Side-chain changes in a minibinder against a MarR family regulator

The target is a MarR family winged helix-turn-helix transcriptional regulator from Paraburkholderia. Its binding site spans helices, strands and loops, and combines a hydrophobic patch with several arginines.

Target sequence, possibly one domain of the protein: MNDADCFDASHGFAMRRAARYISKLYERHLKAAALTPTQFAILGRLSGGEKLTFCELADTLLLDRTTLVRAASALRRARLVRAEATGDDARTLHFALTDEGRAAHRAARPLWDAAQQELEREFGRERAQGLRRELLELAKLGRR

Starting binder, 88 residues: SLEDELRAAVEAAVADHGGRITPQQLRDIAMDLMMRMVWRNFPDAEDNGDDFEAFPDASPEVRESQRRAMRFVRAAEEILAEFLARLQ

A model of the two together, with the target as the first chain:
Amino acid sequence: MNDADCFDASHGFAMRRAARYISKLYERHLKAAALTPTQFAILGRLSGGEKLTFCELADTLLLDRTTLVRAASALRRARLVRAEATGDDARTLHFALTDEGRAAHRAARPLWDAAQQELEREFGRERAQGLRRELLELAKLGRR
Amino acid sequence: SLEDELRAAVEAAVADHGGRITPQQLRDIAMDLMMRMVWRNFPDAEDNGDDFEAFPDASPEVRESQRRAMRFVRAAEEILAEFLARLQ
Repeated sequence: MNDADCFDASHGFAMRRAARYISKLYERHLKAAALTPTQFAILGRLSGGEKLTFCELADTLLLDRTTLVRAASALRRARLVRAEATGDDARTLHFALTDEGRAAHRAARPLWDAAQQELEREFGRERAQGLRRELLELAKLGRR
Repeated sequence: SLEDELRAAVEAAVADHGGRITPQQLRDIAMDLMMRMVWRNFPDAEDNGDDFEAFPDASPEVRESQRRAMRFVRAAEEILAEFLARLQ
């Protein structure tokens, strides 16, 4: 049993297995809204009315650039976000939510809530909250 | 190539700043140029989510277009790193 215990002790392997489970959980719930979890996160980040550059979106959502390019391009094509130049710096695009994007995020929010609730039922509410806190602390190391 | 086109566009934008561009301005400019080129050159690329295997049924043509687009995005990151290194 020692080799199996060695693989289970791997921090990286454990995190990848958990990430696959979580991704599938949220994807399943959000499928009815035709949004990926990343697309929903972008809409949510913009729902406060802020306009953000590409780099600001990547930094605040902790997304690599290929992932953000895919999600933002799809959202723009679907007219859920728009990209506009600021008046002071016409060279820098800022992303903002359209009225359609605001409506799509609002409609998808119950589906996201259901994914949150399923995770909390399966794993435990306090356990899930503690795990999220630790994972966010770990993710900050990748930004340094 | 698209990489050569991006490199030339970044070079021109840096020159327009009169010799003083901040790293953050360079990142924003390069990423904006990259995004515009992606929209123009890869209009058929789809978002398959965080994991390509999570969205089956992409045609071979769509998958190839997406692969080419992502190769370009990664090349754009390398080009950006080259220009950032020159600011030292």

All structures and binding effects described here are computed, not measured. Each mutant carries a change in the binder and is compared with its parent, the best design up to that point.

1. With Met31Phe, the predicted hold on the target is essentially unchanged. In binder helix 2, methionine lies against target Phe54, Cys55 and Arg65; the ring keeps Phe54 and Arg65. The pose shifts, and gains and losses elsewhere may cancel. Met31 stays.

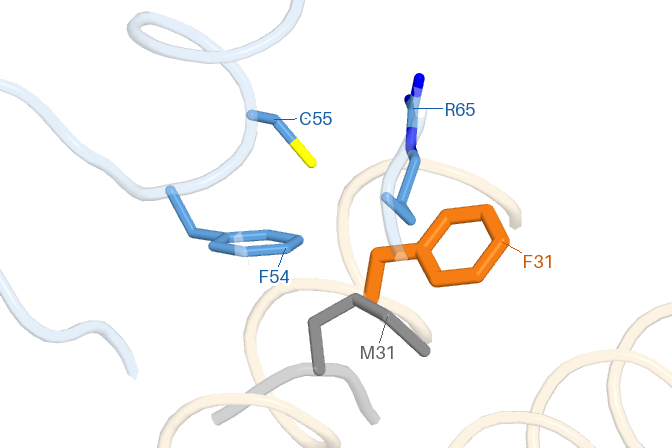
Met31Phe beside target Phe54, Cys55 and Arg65, with the old side chain gray, the new one orange and target residues blue. Only one of the repeated predictions is pictured each time, with dashes for its possible hydrogen bonds; the text counts only contacts that most of the models share.

2. Trp39Gln seems strongly unfavorable to modelled binding. This helix 2 tryptophan hydrogen-bonds to target Ser73 and rests against Arg76, Ala83 and Leu93, whereas the mutant has no reliable placement. Glutamine can form hydrogen bonds but probably cannot replace the broad indole surface.

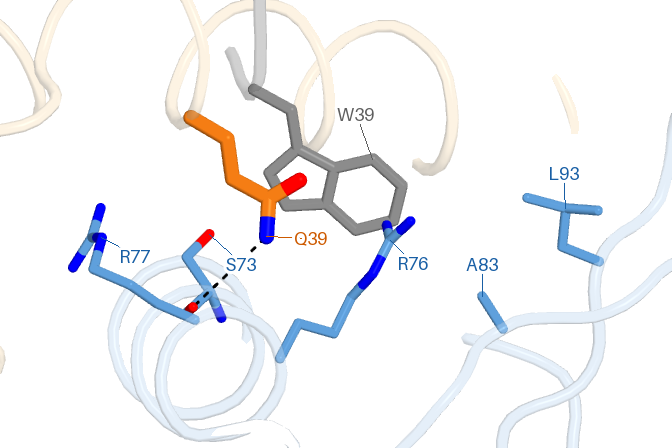
Trp39Gln with target Ser73, Arg76, Arg77, Ala83 and Leu93.

3. Computation suggests much poorer binding for Met34Arg. The helix 2 methionine covers target Phe54 and Val69, and with arginine the complex becomes uncertain. Burying a charge against these nonpolar residues is the likely cost.

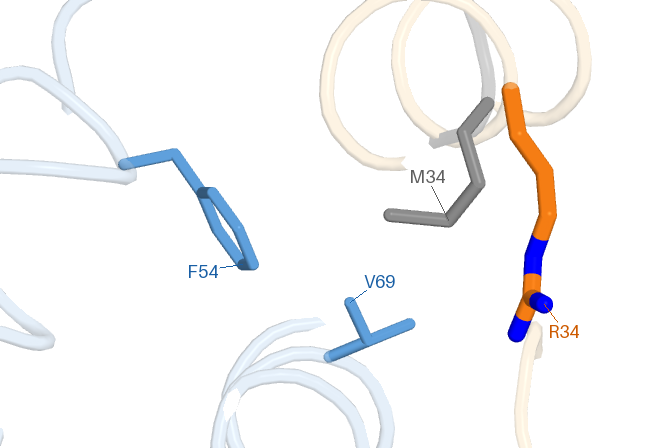
Met34Arg with target Phe54 and Val69.

4. The model suggests that Met35Leu leaves affinity higher than before. Leucine at this helix 2 position keeps target Phe54 and exchanges Val69 for Phe95, while binder Asp47 gains contact with target Ala71. The branched, less flexible side chain may fit better by the two aromatic rings. This mutant becomes the parent.

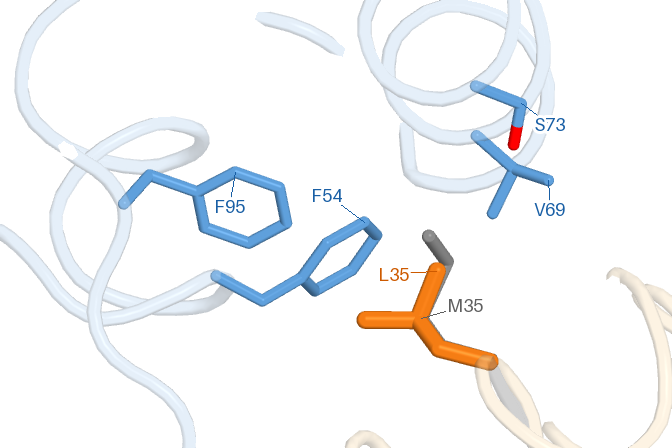
Met35Leu with target Phe54, Val69, Ser73 and Phe95.

5. For predicted binding, Arg27Tyr is highly detrimental. The helix 2 arginine sits near the like charge of target Arg65; tyrosine instead hydrogen-bonds to that residue and touches both it and Cys55. Although binder Asp28 loses target Thr92, the local contacts look better and do not explain the result.

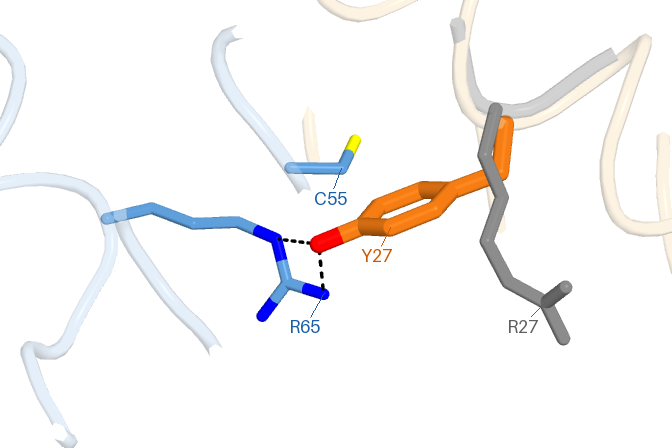
Arg27Tyr with target Cys55 and Arg65.

6. Judged against the parent, Arg36Met is predicted to diminish binding greatly. The helix 2 arginine leans on target Leu93, and the mutant cannot be placed with confidence. Methionine could supply similar nonpolar contact, so the guanidinium group probably matters.

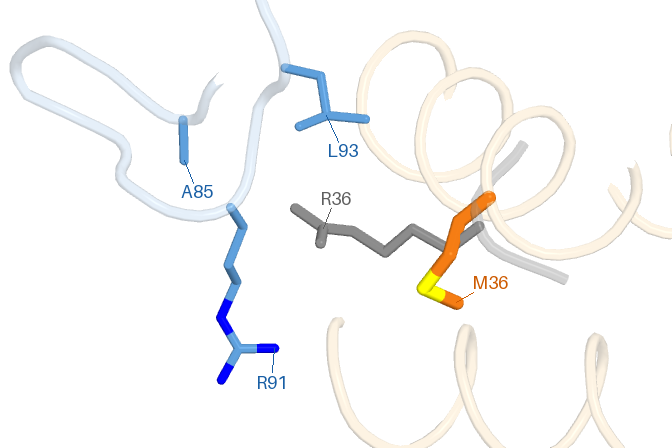
Arg36Met laid onto the parent's pose, with target Ala85, Arg91 and Leu93.

7. With Asp28Ser, the computed hold on the target loosens. Aspartate, in helix 2, sits against target Thr92, whereas serine only grazes Thr92 and Cys55. The loss of reach or of charge may be responsible.

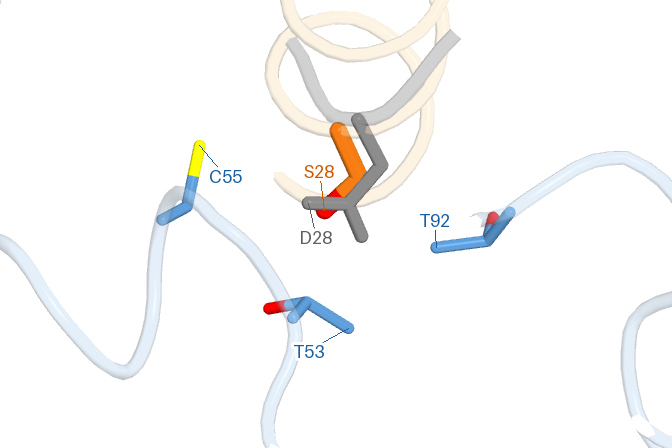
Asp28Ser with target Thr53, Cys55 and Thr92.

8. Placed in the parent, Arg36Ser appears very unfavorable to predicted binding. The long side chain that meets target Leu93 is gone, and no dependable pose emerges. A small polar residue thus seems no more able than methionine to replace arginine's combination of length and charge.

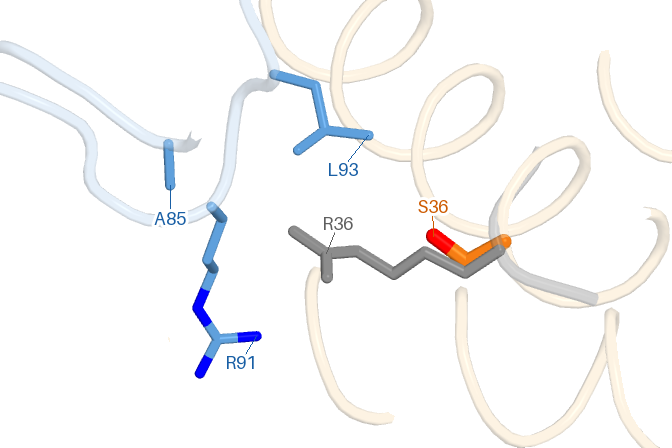
Arg36Ser laid onto the parent's pose, with target Ala85, Arg91 and Leu93.

9. Modelling Asp28Leu suggests poorer binding. Leucine contacts target Thr53 and Cys55 in place of Thr92. Since both a smaller and a more hydrophobic residue fall short, this spot near two threonines may prefer a carboxylate. Asp28 stays.

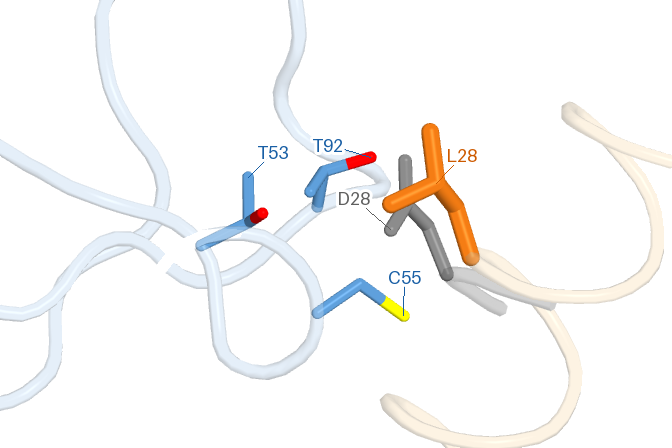
Asp28Leu with target Thr53, Cys55 and Thr92.

10. The model puts affinity higher with Asp51Thr. In the binder loop, aspartate has no lasting target contact, while threonine lies against target Ser23 and Glu27 and hydrogen-bonds to the latter. Removing a negative charge plausibly lets the loop approach that glutamate. Salt bridges also form from binder Glu46 and Glu53 to target Arg77 and Lys24, respectively. The change is carried forward.

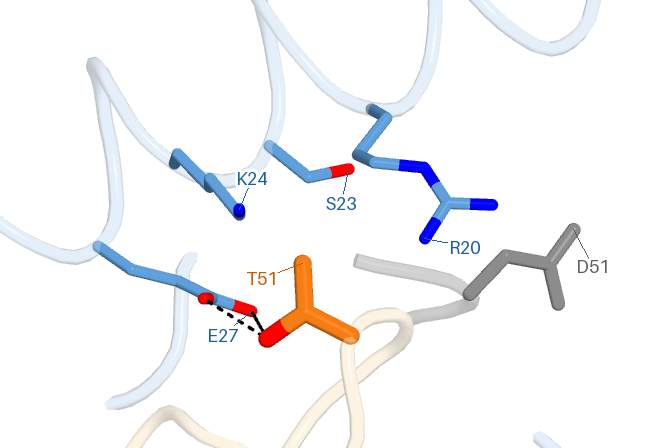
Asp51Thr, with the old binder laid onto the new pose, beside target Arg20, Ser23, Lys24 and Glu27.

11. As far as modelled binding goes, Trp39Leu is severely detrimental. The parent's tryptophan bonds to target Ser73 and spans Arg76, Ala83, Leu93 and Phe95; leucine yields no trustworthy complex. Together with the glutamine result, this suggests that neither polarity nor hydrophobicity alone replaces the large ring.

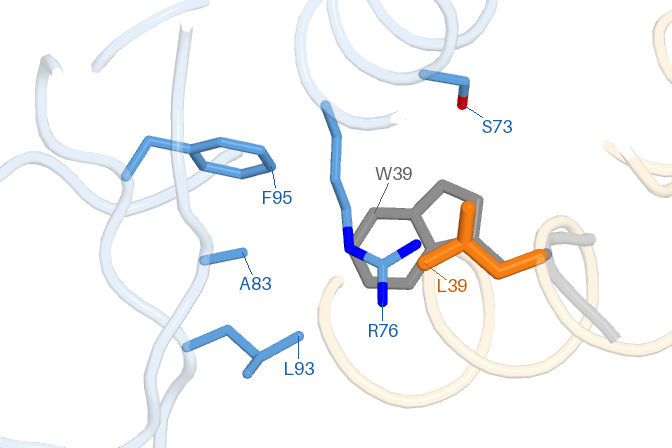
Trp39Leu laid onto the parent's pose, with target Ser73, Arg76, Ala83, Leu93 and Phe95.

12. Relative to the parent, Asp32Ser confers improved predicted binding. Both residues, in helix 2, touch target Thr92 and Leu93 and hydrogen-bond to the Leu93 backbone. Elsewhere, binder Asp16 gains a salt bridge to target Arg91, binder His17 bonds to target Asp89, and binder Asp28 trades target Thr92 for a hydrogen bond to Thr53. A smaller, neutral residue may let the target loop settle against helix 1. This mutant becomes the parent.

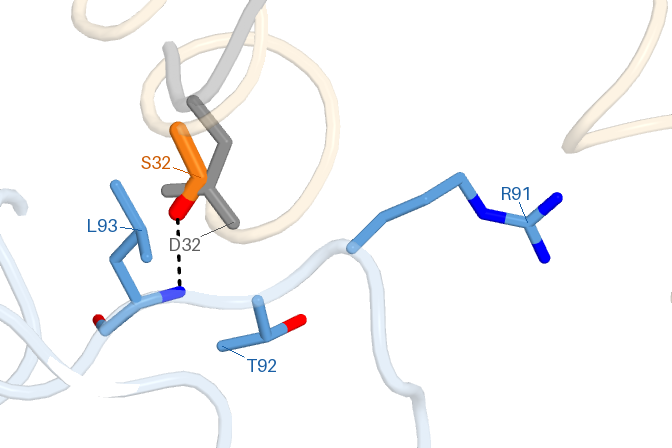
Asp32Ser with target Arg91, Thr92 and Leu93.

13. With Ser32Trp, the predicted hold loosens sharply. Tryptophan contacts target Ala83 and Leu93 but gives up Thr92 and the backbone hydrogen bond. Binder Ala13, Ile29 and Arg36 also lose contacts with target Arg91, Asp89 and Ala90, respectively, suggesting that the bulk displaces this loop.

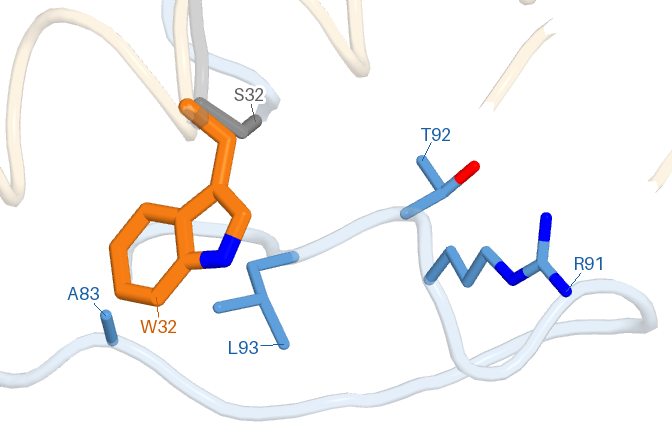
Ser32Trp with target Ala83, Arg91, Thr92 and Leu93.

14. Arg40Ala seems inconsequential for computed binding. Neither residue at this helix 2 position makes a persistent target contact, which probably explains the tolerance. The parent is retained.

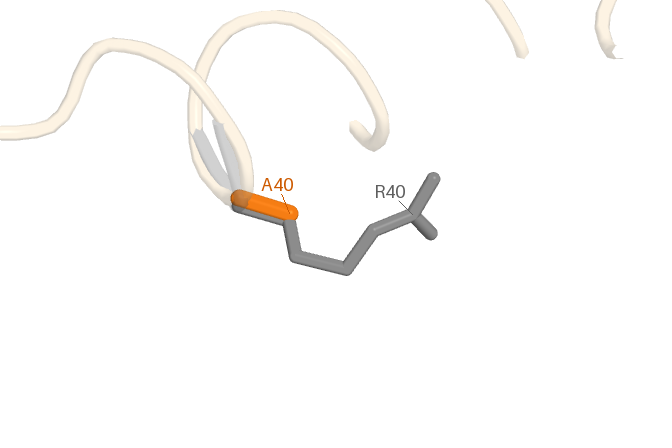
Arg40Ala, with no target residue near enough to draw.

15. The calculation suggests poorer binding for Met34Tyr. Methionine sits against target Phe54 and Val69, while tyrosine merely brushes these and Arg65; binder Arg27 gains target Cys55. As the arginine result also implies, the position appears to suit a flexible side chain without a polar tip.

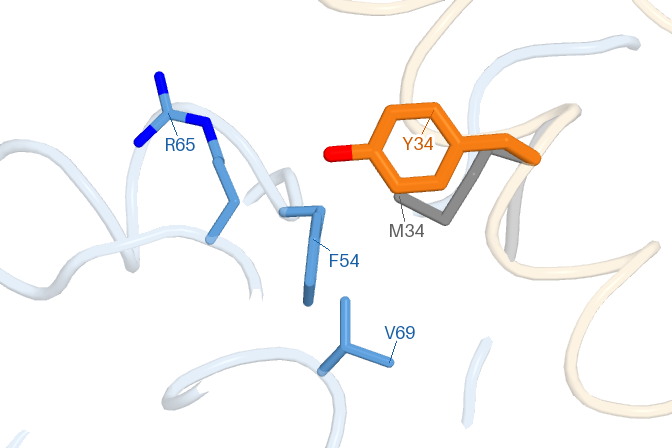
Met34Tyr with target Phe54, Arg65 and Val69.

16. The model suggests that Val73Leu leaves affinity lower. In helix 3, valine meets target Arg65, Thr66 and Val69, and leucine keeps only the last two. Binder Met34 also loses target Phe54 and Val69, so the extra length may prop the surfaces apart.

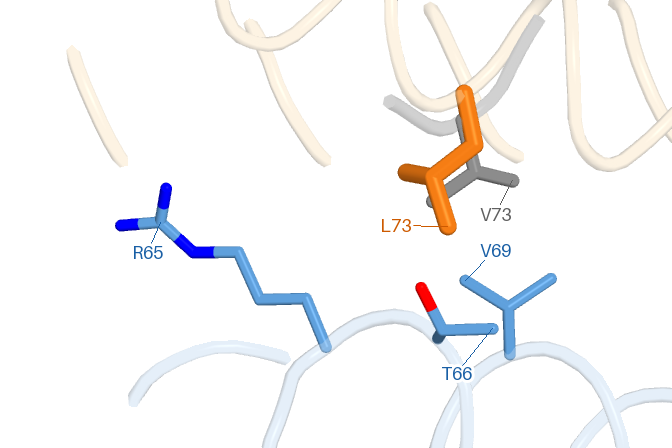
Val73Leu with target Arg65, Thr66 and Val69.

17. In terms of predicted binding, Glu53Asp is about neutral. The loop glutamate only skims target Lys24 in this parent, and the shorter aspartate has no stable partner. Binder Phe52 loses target Arg70 at little apparent cost. Glu53 stays.

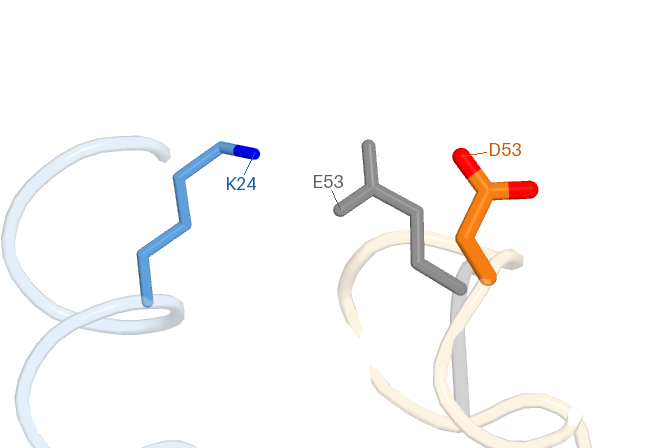
Glu53Asp with target Lys24.

The best design is mutant 12, which carries Asp32Ser/Met35Leu/Asp51Thr. It is predicted to bind far better than the starting design, with a confidently modelled interface.

Final binder: SLEDELRAAVEAAVADHGGRITPQQLRDIAMSLMLRMVWRNFPDAEDNGDTFEAFPDASPEVRESQRRAMRFVRAAEEILAEFLARLQ

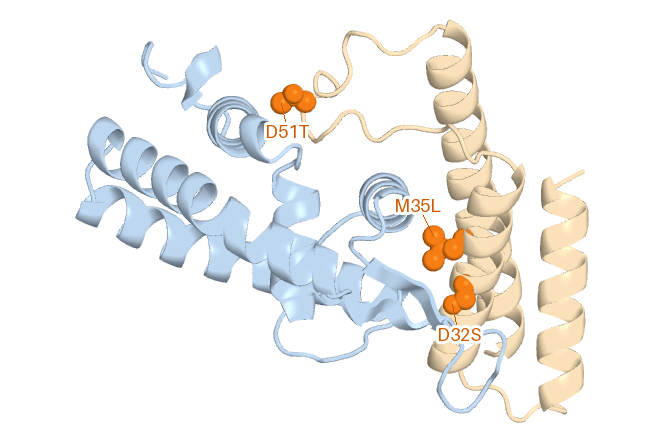
The final complex, with the target pale blue, the binder pale orange and side chains that differ from the start as orange spheres.

The predictions favor an interface centered on binder helix 2. Nonpolar Met34 and Leu35 cover the target patch of Phe54, Val69 and Phe95, while binder position 31 accepts methionine or phenylalanine. Binder Trp39 supplies a broad ring and a hydrogen bond to target Ser73. Along the target loop leading to Leu93, the preferred binder residues are a small hydrogen-bonding serine at 32 and an arginine at 36, which bonds to the backbone of target Ala90 and Arg91. Aspartate is preferred at binder position 28, a neutral, polar threonine at 51 opposite target Glu27, and a compact valine at 73. Binder positions 40 and 53 tolerate the changes tried.

The predictions disfavor replacing binder Trp39 or Arg36, placing a charged or polar-tipped residue at 34, and adding bulk at 32 or 73. They also disfavor tyrosine at 27, despite its attractive local contacts.